Single-residue swaps in a minibinder against a precorrin methylase-like protein

The surface that the binder covers on its target, a precorrin methylase-like protein from Nostocales, consists mainly of two helical stretches and the loops that follow them, with a small contribution from strands. The binder is a helical miniprotein of 91 residues. All structures and effects on binding described here come from a structure prediction model, not from laboratory measurement.

Target sequence: MQQVFWVGIGCKRGTSRQLIDWAIEEAFRENQLFQSAIAGVATINTKASEVGLIELCHLRNFPLKTFSGQILRSVCVPNPATITDHKVGTPSVAEAAAILAATQASLLTASPFGSTEALGVRLLVPKQIFQLQGQPGAVTLAVAQASNIMSITKIN

Starting binder sequence: MSLEEGRRAFRRLIEEGLGMSYRELRRRARAFLRRLRRSEDEEVRRYARLLRKAVRLAYRNPVVRRALREGKKSGEMFLYHFYRGLKEALQ

Computed backbone of the complex, before any changes:
């Protein structure tokens, strides 16, 4: 199965690996997505040292991509009420990181030198917040899909 | 430059550009586009025009222009907005 999903994660300081893992499981189950297609995790560089997140990525063998706040603020997220993705709203860290990681992956596999190729990154799961009553920590999660040339190629 | 050579060179430029400063990426991208424009292959020249349009669209973005003014620009940031320009250029 191709690994095309980039999971953008924000979390409170000290959020456990278990809570992050649970959040991923719930988000993927609710949206009927296969976890085997996860390409990696993305977040803001200030969360690169969160022990729970590092442990999760190590245990699941996920690449962890981190981005500066500056680049994340430049990412455009579509407003659900409009069709355009022009800067209608400010993305959360989770959404921006997911989109940016998926964009980088798409650029590395794309070939604009083919008439059947299309570039596409989709925000499949907009920001969701996961928290369990009586437990410390919270996870903000979003999922973006990188282009699969064969699955999104337009007929020209 | 052949179409396949162009594809490989483009991919390499993207891969390396993720770690570059904006100025270095811009220098490398301009040289790459010049090579494409001089190709004997019409299809390669067509992609050169497409890529130049994508770059032009990226520069029209207010966020990119602000980052340039503030000196807070990177290859990563430019490549994201280049991607958006490329999508727009492809319709």
């Amino acid at each position: 199965m191709q690994q095309v999903f980039w999971v953008g994660i924000g979390c409170k300081r000290g959020t456990s690996r278990q809570l992050i893992d649970w959040a991923i499981e719930e988000a993927f189950r609710e949206n009927q997505l296969f976890q085997s297609a996860i390409a990696g995790v993305a977040t803001i560089n200030t969360k690169a040292s969160e022990v729970g997140l590092i442990e999760l990525c190590h245990l699941r063998n996920f690449p962890l991509k981190t981005f500066s706040g500056q680049i994340l603020r430049s990412v455009c997220v579509p407003n659900p009420a409009t069709i355009t993705d022009h800067k209608v709203g400010t993305p959360s860290v989770a959404e921006a990181a997911a989109i940016l990681a998926a964009t980088q992956a798409s650029l590395l596999t794309a070939s604009p030198f083919g008439s059947t190729e299309a570039l596409g990154v989709r925000l499949l799961v907009p920001k969701q917040i996961f928290q369990l009553q009586g437990q410390p920590g919270a996870v903000t999660l979003a999922v973006a899909q990188a282009s699969n040339i064969m699955s999104i190629t337009k007929i020209n | 430059m052949s179409l396949e050579e162009g594809r490989r060179a483009f991919r390499r430029l993207i891969e390396e550009g993720l770690g570059m400063s904006y100025r270095e990426l811009r220098r490398r991208a301009r040289a790459f586009l010049r090579r494409l424009r001089r190709s004997e292959d019409e299809e390669v020249r067509r992609y050169a025009r497409l890529l130049r349009k994508a770059v032009r669209l990226a520069y029209r973005n207010p966020v990119v222009r602000r980052a340039l003014r503030e000196g807070k620009k990177s290859g990563e940031m430019f490549l994201y907005h280049f991607y958006r320009g490329l999508k727009e250029a492809l319709q």

The covered surface runs from target F67 to C76 and from L100 to V121, the second stretch including a loop that carries S111, P112 and F113. Each design makes one swap in the running best, which is initially the starting binder.

The first design carries L86D in binder helix 5, where the leucine rests against target L119. L86D is expected to weaken binding greatly, and the model finds no reliable placement for the variant. A likely reason is that aspartate brings a charge into nonpolar surroundings and is also a poorer helix former than leucine.

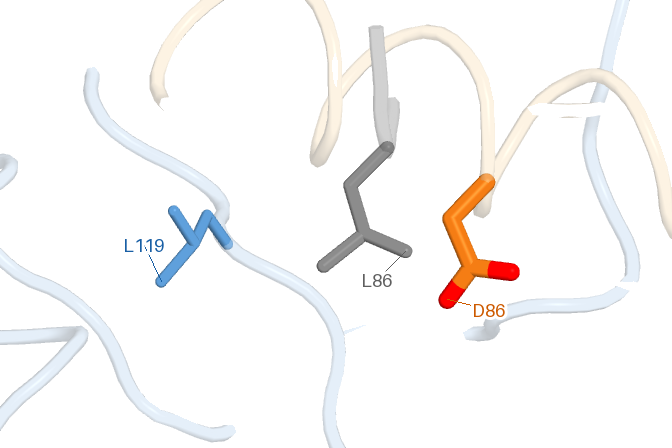
L86D beside target L119, with the old side chain in gray, the new one in orange and target residues in blue. These views use one predicted model apiece and draw its polar contacts as dashes; only those that persist from model to model count as bonds in the text.

I14L alters a helix 1 isoleucine that lies against target L107 and L108. The predicted interaction loses much of its strength against the running best, and no dependable binding mode emerges. The two side chains are alike in size and hydrophobicity, which suggests that the fit here depends on where the side chain branches.

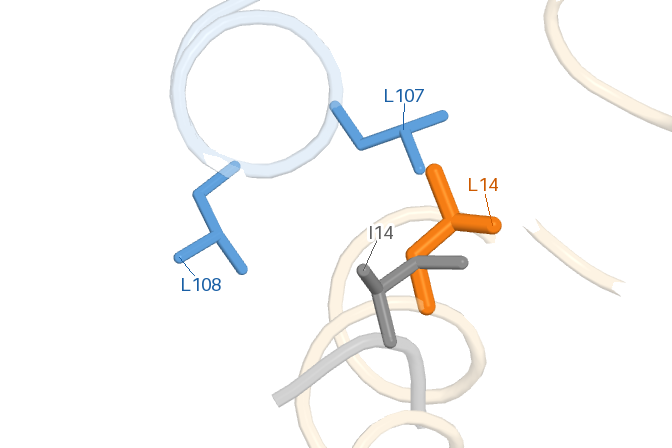
I14L with target L107 and L108.

Y80V replaces a helix 5 tyrosine that contacts target V75, L100 and T103 and hydrogen bonds to the backbone of C76. The swap rates as a heavy loss for predicted binding, with the binder's position left uncertain. Valine has no hydroxyl and is probably too short to fill the space that the ring occupies.

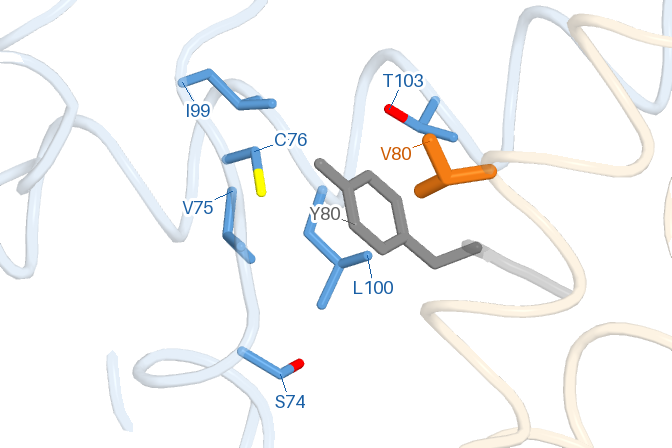
Y80V among target S74, V75, C76, I99, L100 and T103.

The next design makes M77R in helix 5, where methionine lies on target Q70 and I71. M77R is expected to weaken binding severely. No trustworthy complex is available to inspect, but a bulky, positively charged group may be poorly suited to the surface around target I71.

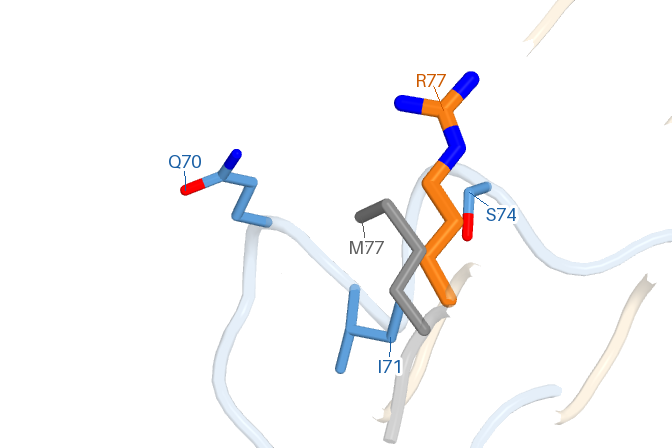
M77R near target Q70, I71 and S74.

L18E changes a helix 1 leucine that sits against target Q104. The modelled interaction loses strength against the running best, and the variant is not placed with confidence. Although glutamine is polar, leucine may be covering the hydrocarbon part of its side chain, a role for which glutamate is less suited.

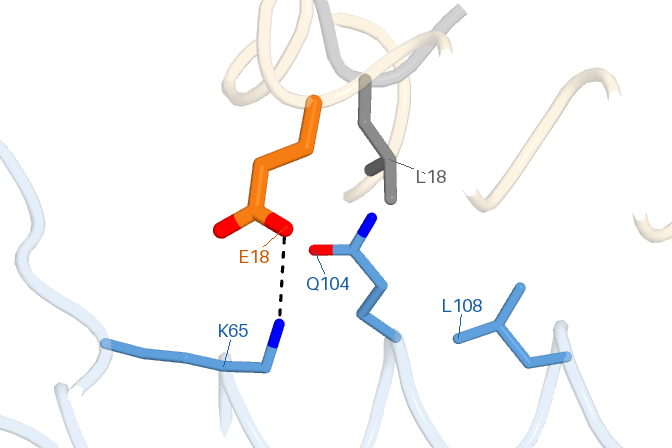
L18E with target K65, Q104 and L108.

L90M lies at the end of helix 5, where the leucine only grazes target L119. The swap counts as a gain for predicted binding, and this design becomes the running best. M90 makes no consistent contact with the target in this model, and binder R7 loses its hydrogen bond to target S111, so the contacts do not explain the improvement.

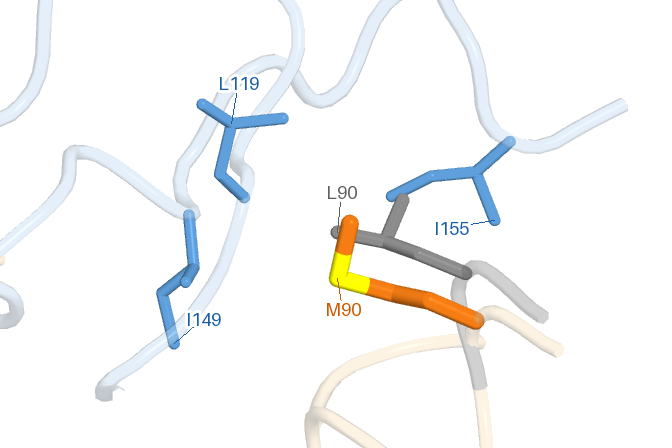
L90M with target L119, I149 and I155.

With M90 carried forward, Y80R replaces the tyrosine that sits among target V75, L100 and T103 and bonds to the C76 backbone. Y80R is expected to weaken binding greatly, and the variant has no reliable position on the target. Arginine has the length and hydrogen bond donors that valine lacks, so the two results together suggest a need for the flat, uncharged ring, perhaps with its hydroxyl.

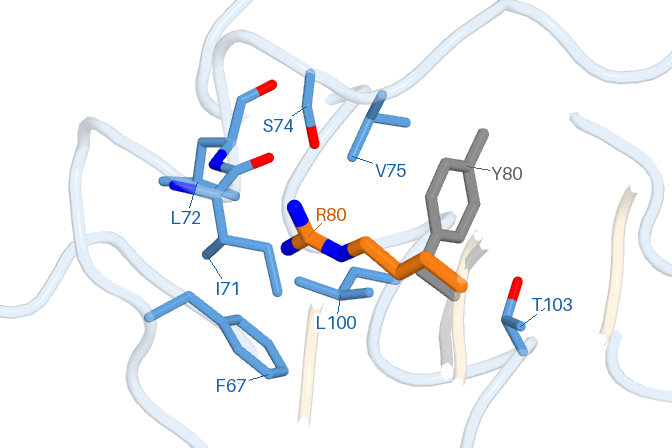
Y80R, laid onto the earlier design's pose, with target residues including I71, V75, L100 and T103.

L50M alters a helix 3 leucine that has no persistent contact with the target. The computed interaction loses strength against the running best. The methionine just brushes target P112, which does not account for the loss; the swap may instead disturb packing within the binder.

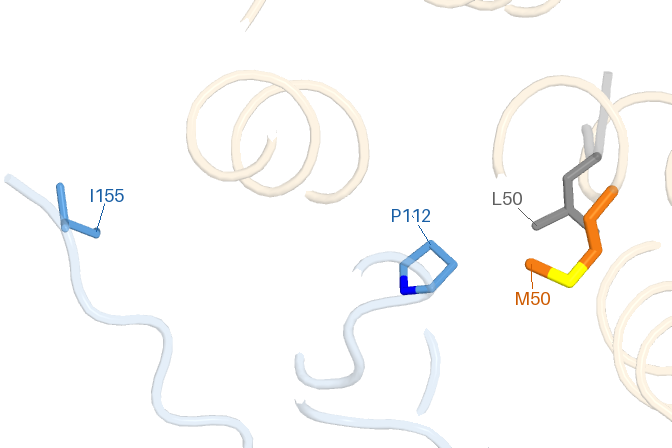
L50M with target P112 and I155.

R7P falls in helix 1, where the arginine of the running best leans on target F113. The swap rates as a large loss for predicted binding and yields no dependable complex. Proline lacks the backbone amide hydrogen that a helix uses for bonding, so it probably distorts this segment as well as removing the arginine's contact.

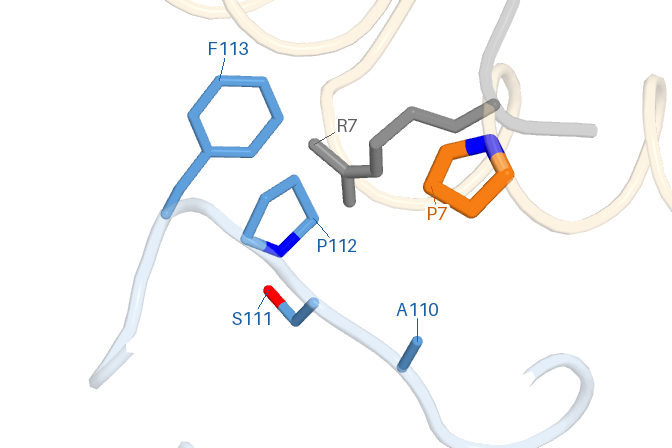
R7P beside target A110, S111, P112 and F113.

L86F changes the helix 5 leucine that touches target L119 in the starting binder but holds no regular target contact in the running best. L86F is expected to weaken binding sharply, and the model cannot place the variant with confidence. Since both aspartate and phenylalanine fare badly, the position seems to need a nonpolar side chain of moderate size, possibly for the binder's own packing.

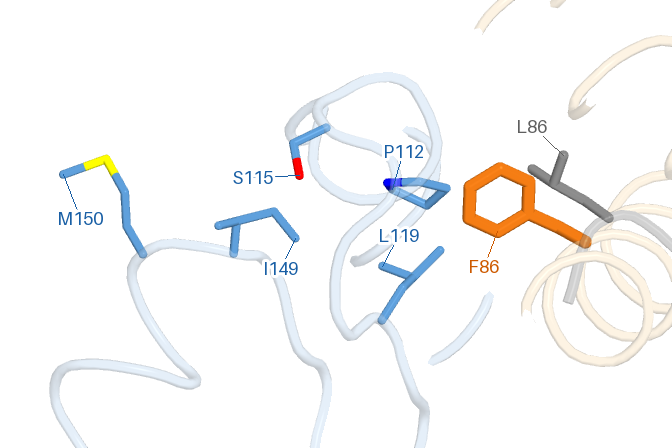
L86F with target P112, S115, L119, I149 and M150.

Y47T replaces a helix 3 tyrosine that, in the running best, makes only glancing contact with target F113. The predicted interaction gains a great deal of strength, and this design, carrying T47 and M90, becomes the running best. Threonine lies against both target P112 and F113. The smaller side chain plausibly lets this target loop settle more closely into the binder.

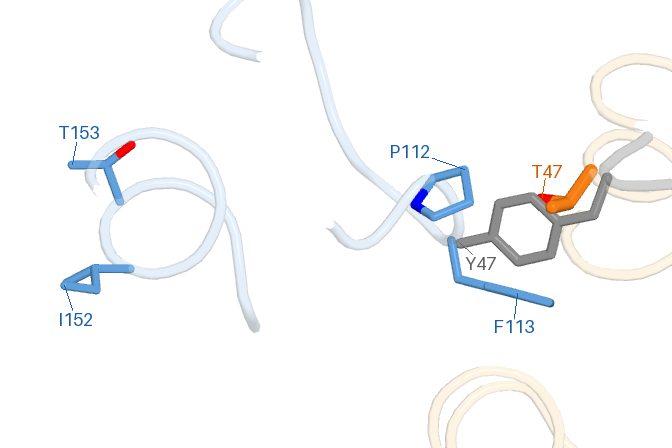
Y47T with target P112, F113, I152 and T153.

F10Y adds a hydroxyl to a helix 1 ring that also contacts target P112 and F113. The swap is about neutral for predicted binding and is not carried forward. Tyrosine keeps both contacts, and binder R7 gains one with target S111. The ring appears to do the work, with the hydroxyl tolerated but adding little.

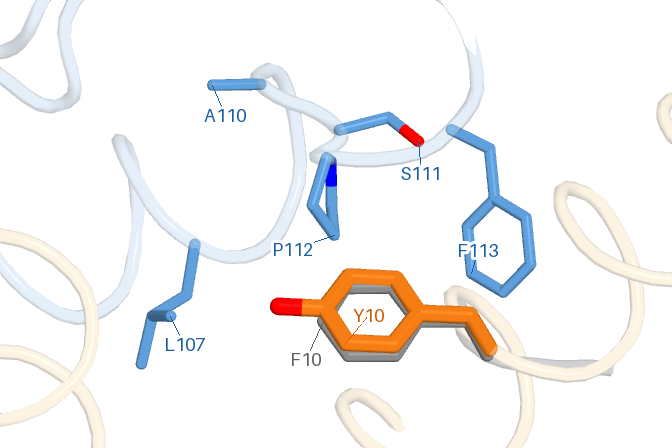
F10Y beside target L107, A110, S111, P112 and F113.

M77R is next made in the binder carrying T47 and M90, where the methionine still rests on target Q70 and I71. The swap is expected to weaken binding greatly in this background too. Arginine stays against Q70 but loses I71, which supports the inference that it fits this part of the target helix poorly.

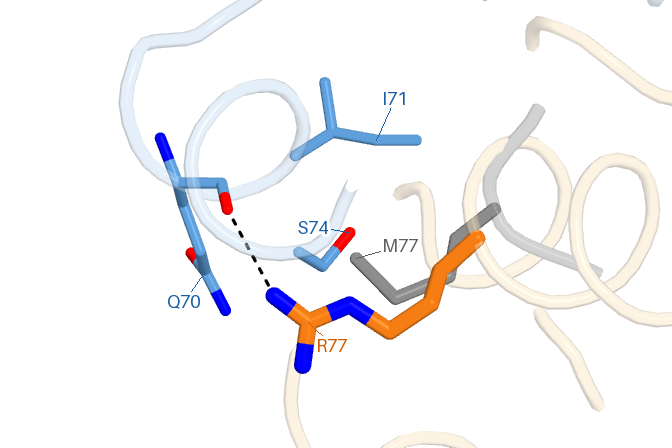
M77R with target Q70, I71 and S74.

K73L changes a lysine in the binder loop before helix 5 that only skims target Q70. The modelled interaction gains strength over the running best, and L73 is carried forward with T47 and M90. Leucine makes no lasting target contact, and binder M77 no longer touches target Q70, so the contacts offer no explanation. An effect on loop shape or the removal of a positive charge could be responsible.

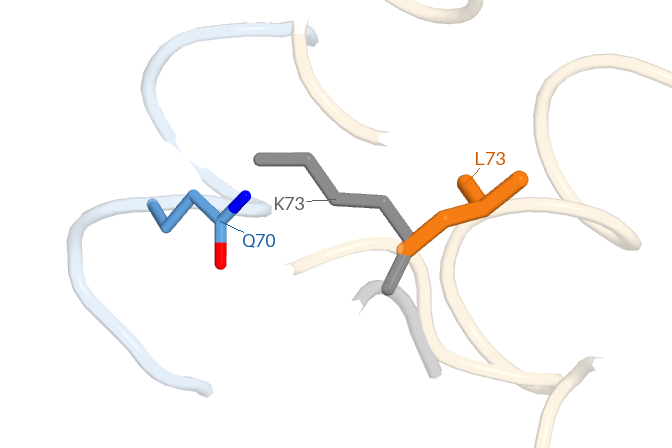
K73L near target Q70.

M77V shortens a side chain whose only target partner is now I71. The swap counts as a heavy loss for predicted binding. Valine still touches I71, so that contact alone is not enough. Its branching next to the backbone is unfavorable in a helix, and it may cover I71 less fully than a longer, flexible side chain does.

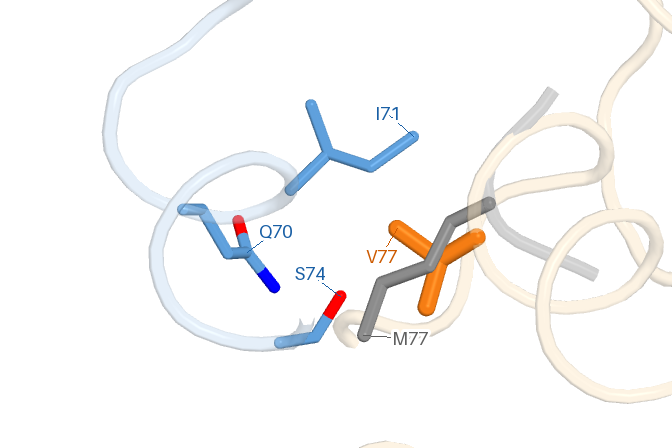
M77V beside target Q70, I71 and S74.

Y83V replaces a helix 5 tyrosine that spans target T103, S106, L107, L119 and V121 and hydrogen bonds to the backbone of G120. Y83V is expected to weaken binding severely. Valine retains only T103 and L107, and a new contact between binder F10 and target L107 does not compensate. The tyrosine's reach probably matters because it ties the target helix to the neighboring loop and strand.

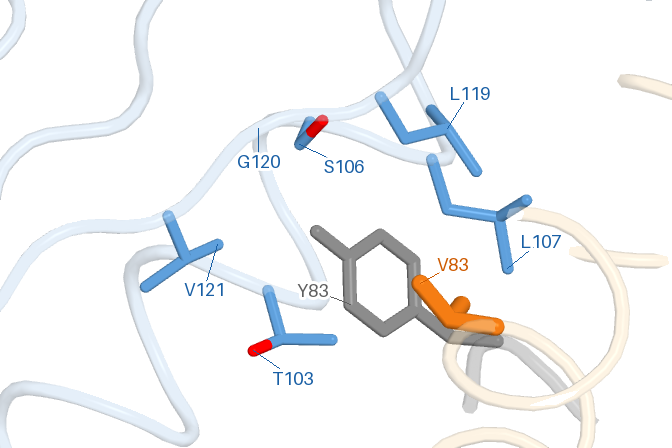
Y83V among target T103, S106, L107, L119, G120 and V121.

M77E puts an acidic residue in place of the methionine lying on target I71. The predicted interaction roughly keeps the strength of the running best, which retains methionine. Glutamate preserves the I71 contact and adds a hydrogen bond to target Q70, while binder Y83 loses touch with target V121. Set against valine and arginine, this suggests that the position accepts a flexible side chain of about methionine's length, even a negatively charged one.

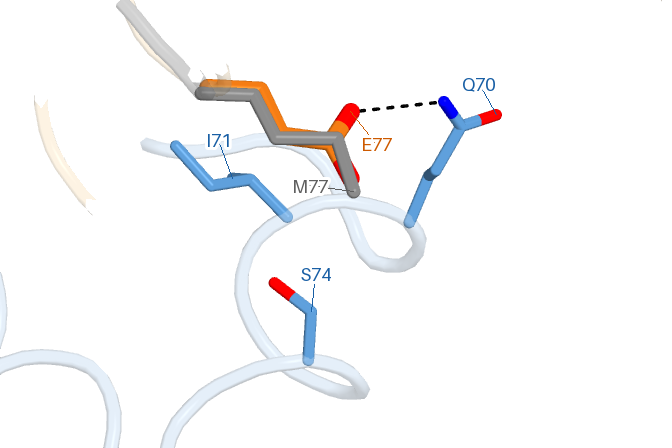
M77E with target Q70, I71 and S74.

The best design overall combines Y47T, K73L and L90M. It is predicted to bind far better than the starting binder, and its interface is modelled with confidence.

Final binder sequence: MSLEEGRRAFRRLIEEGLGMSYRELRRRARAFLRRLRRSEDEEVRRTARLLRKAVRLAYRNPVVRRALREGKLSGEMFLYHFYRGLKEAMQ

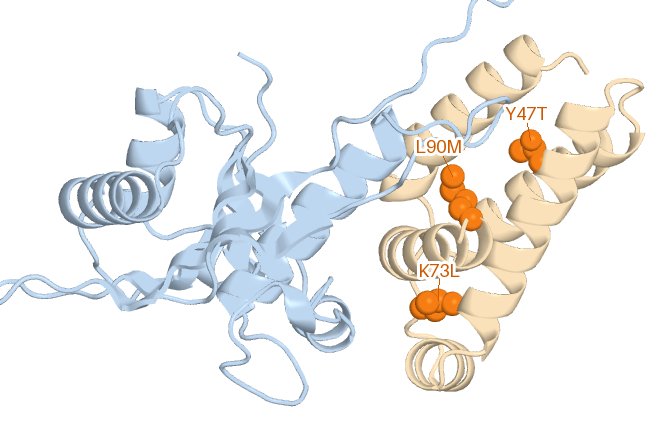
The final complex, with the target in pale blue, the binder in pale orange and the side chains from Y47T, K73L and L90M as orange spheres.

The predictions favor a binder that anchors helix 5 with two tyrosines. Binder Y80 sits among target V75, L100 and T103, binder Y83 reaches from target T103 and L107 to L119 and V121, and each hydrogen bonds to the target backbone. On the same helix, they favor methionine or glutamate at position 77, against target I71, and leucine at 86, near target L119. On binder helix 1, isoleucine is preferred at 14, against target L107 and L108, and leucine at 18, against target Q104.

The other main site is the target loop bearing P112 and F113, which binder L3, R7, F10, F32, L36, T47 and L51 surround in the final model. Here the predictions favor an aromatic ring at position 10, either phenylalanine or tyrosine, and the small threonine over tyrosine at 47. They also favor binder L73 and M90 for less evident reasons, although M90 does contact target L119 in the final model.

In the binder, the predictions disfavor shortening either anchoring tyrosine to valine, arginine at 77 or 80, valine at 77, an acidic residue at 18 or 86, a bulky ring at 86, and proline at 7. Even the conservative swaps I14L and L50M lower predicted binding, so matching hydrophobicity appears insufficient without matching shape.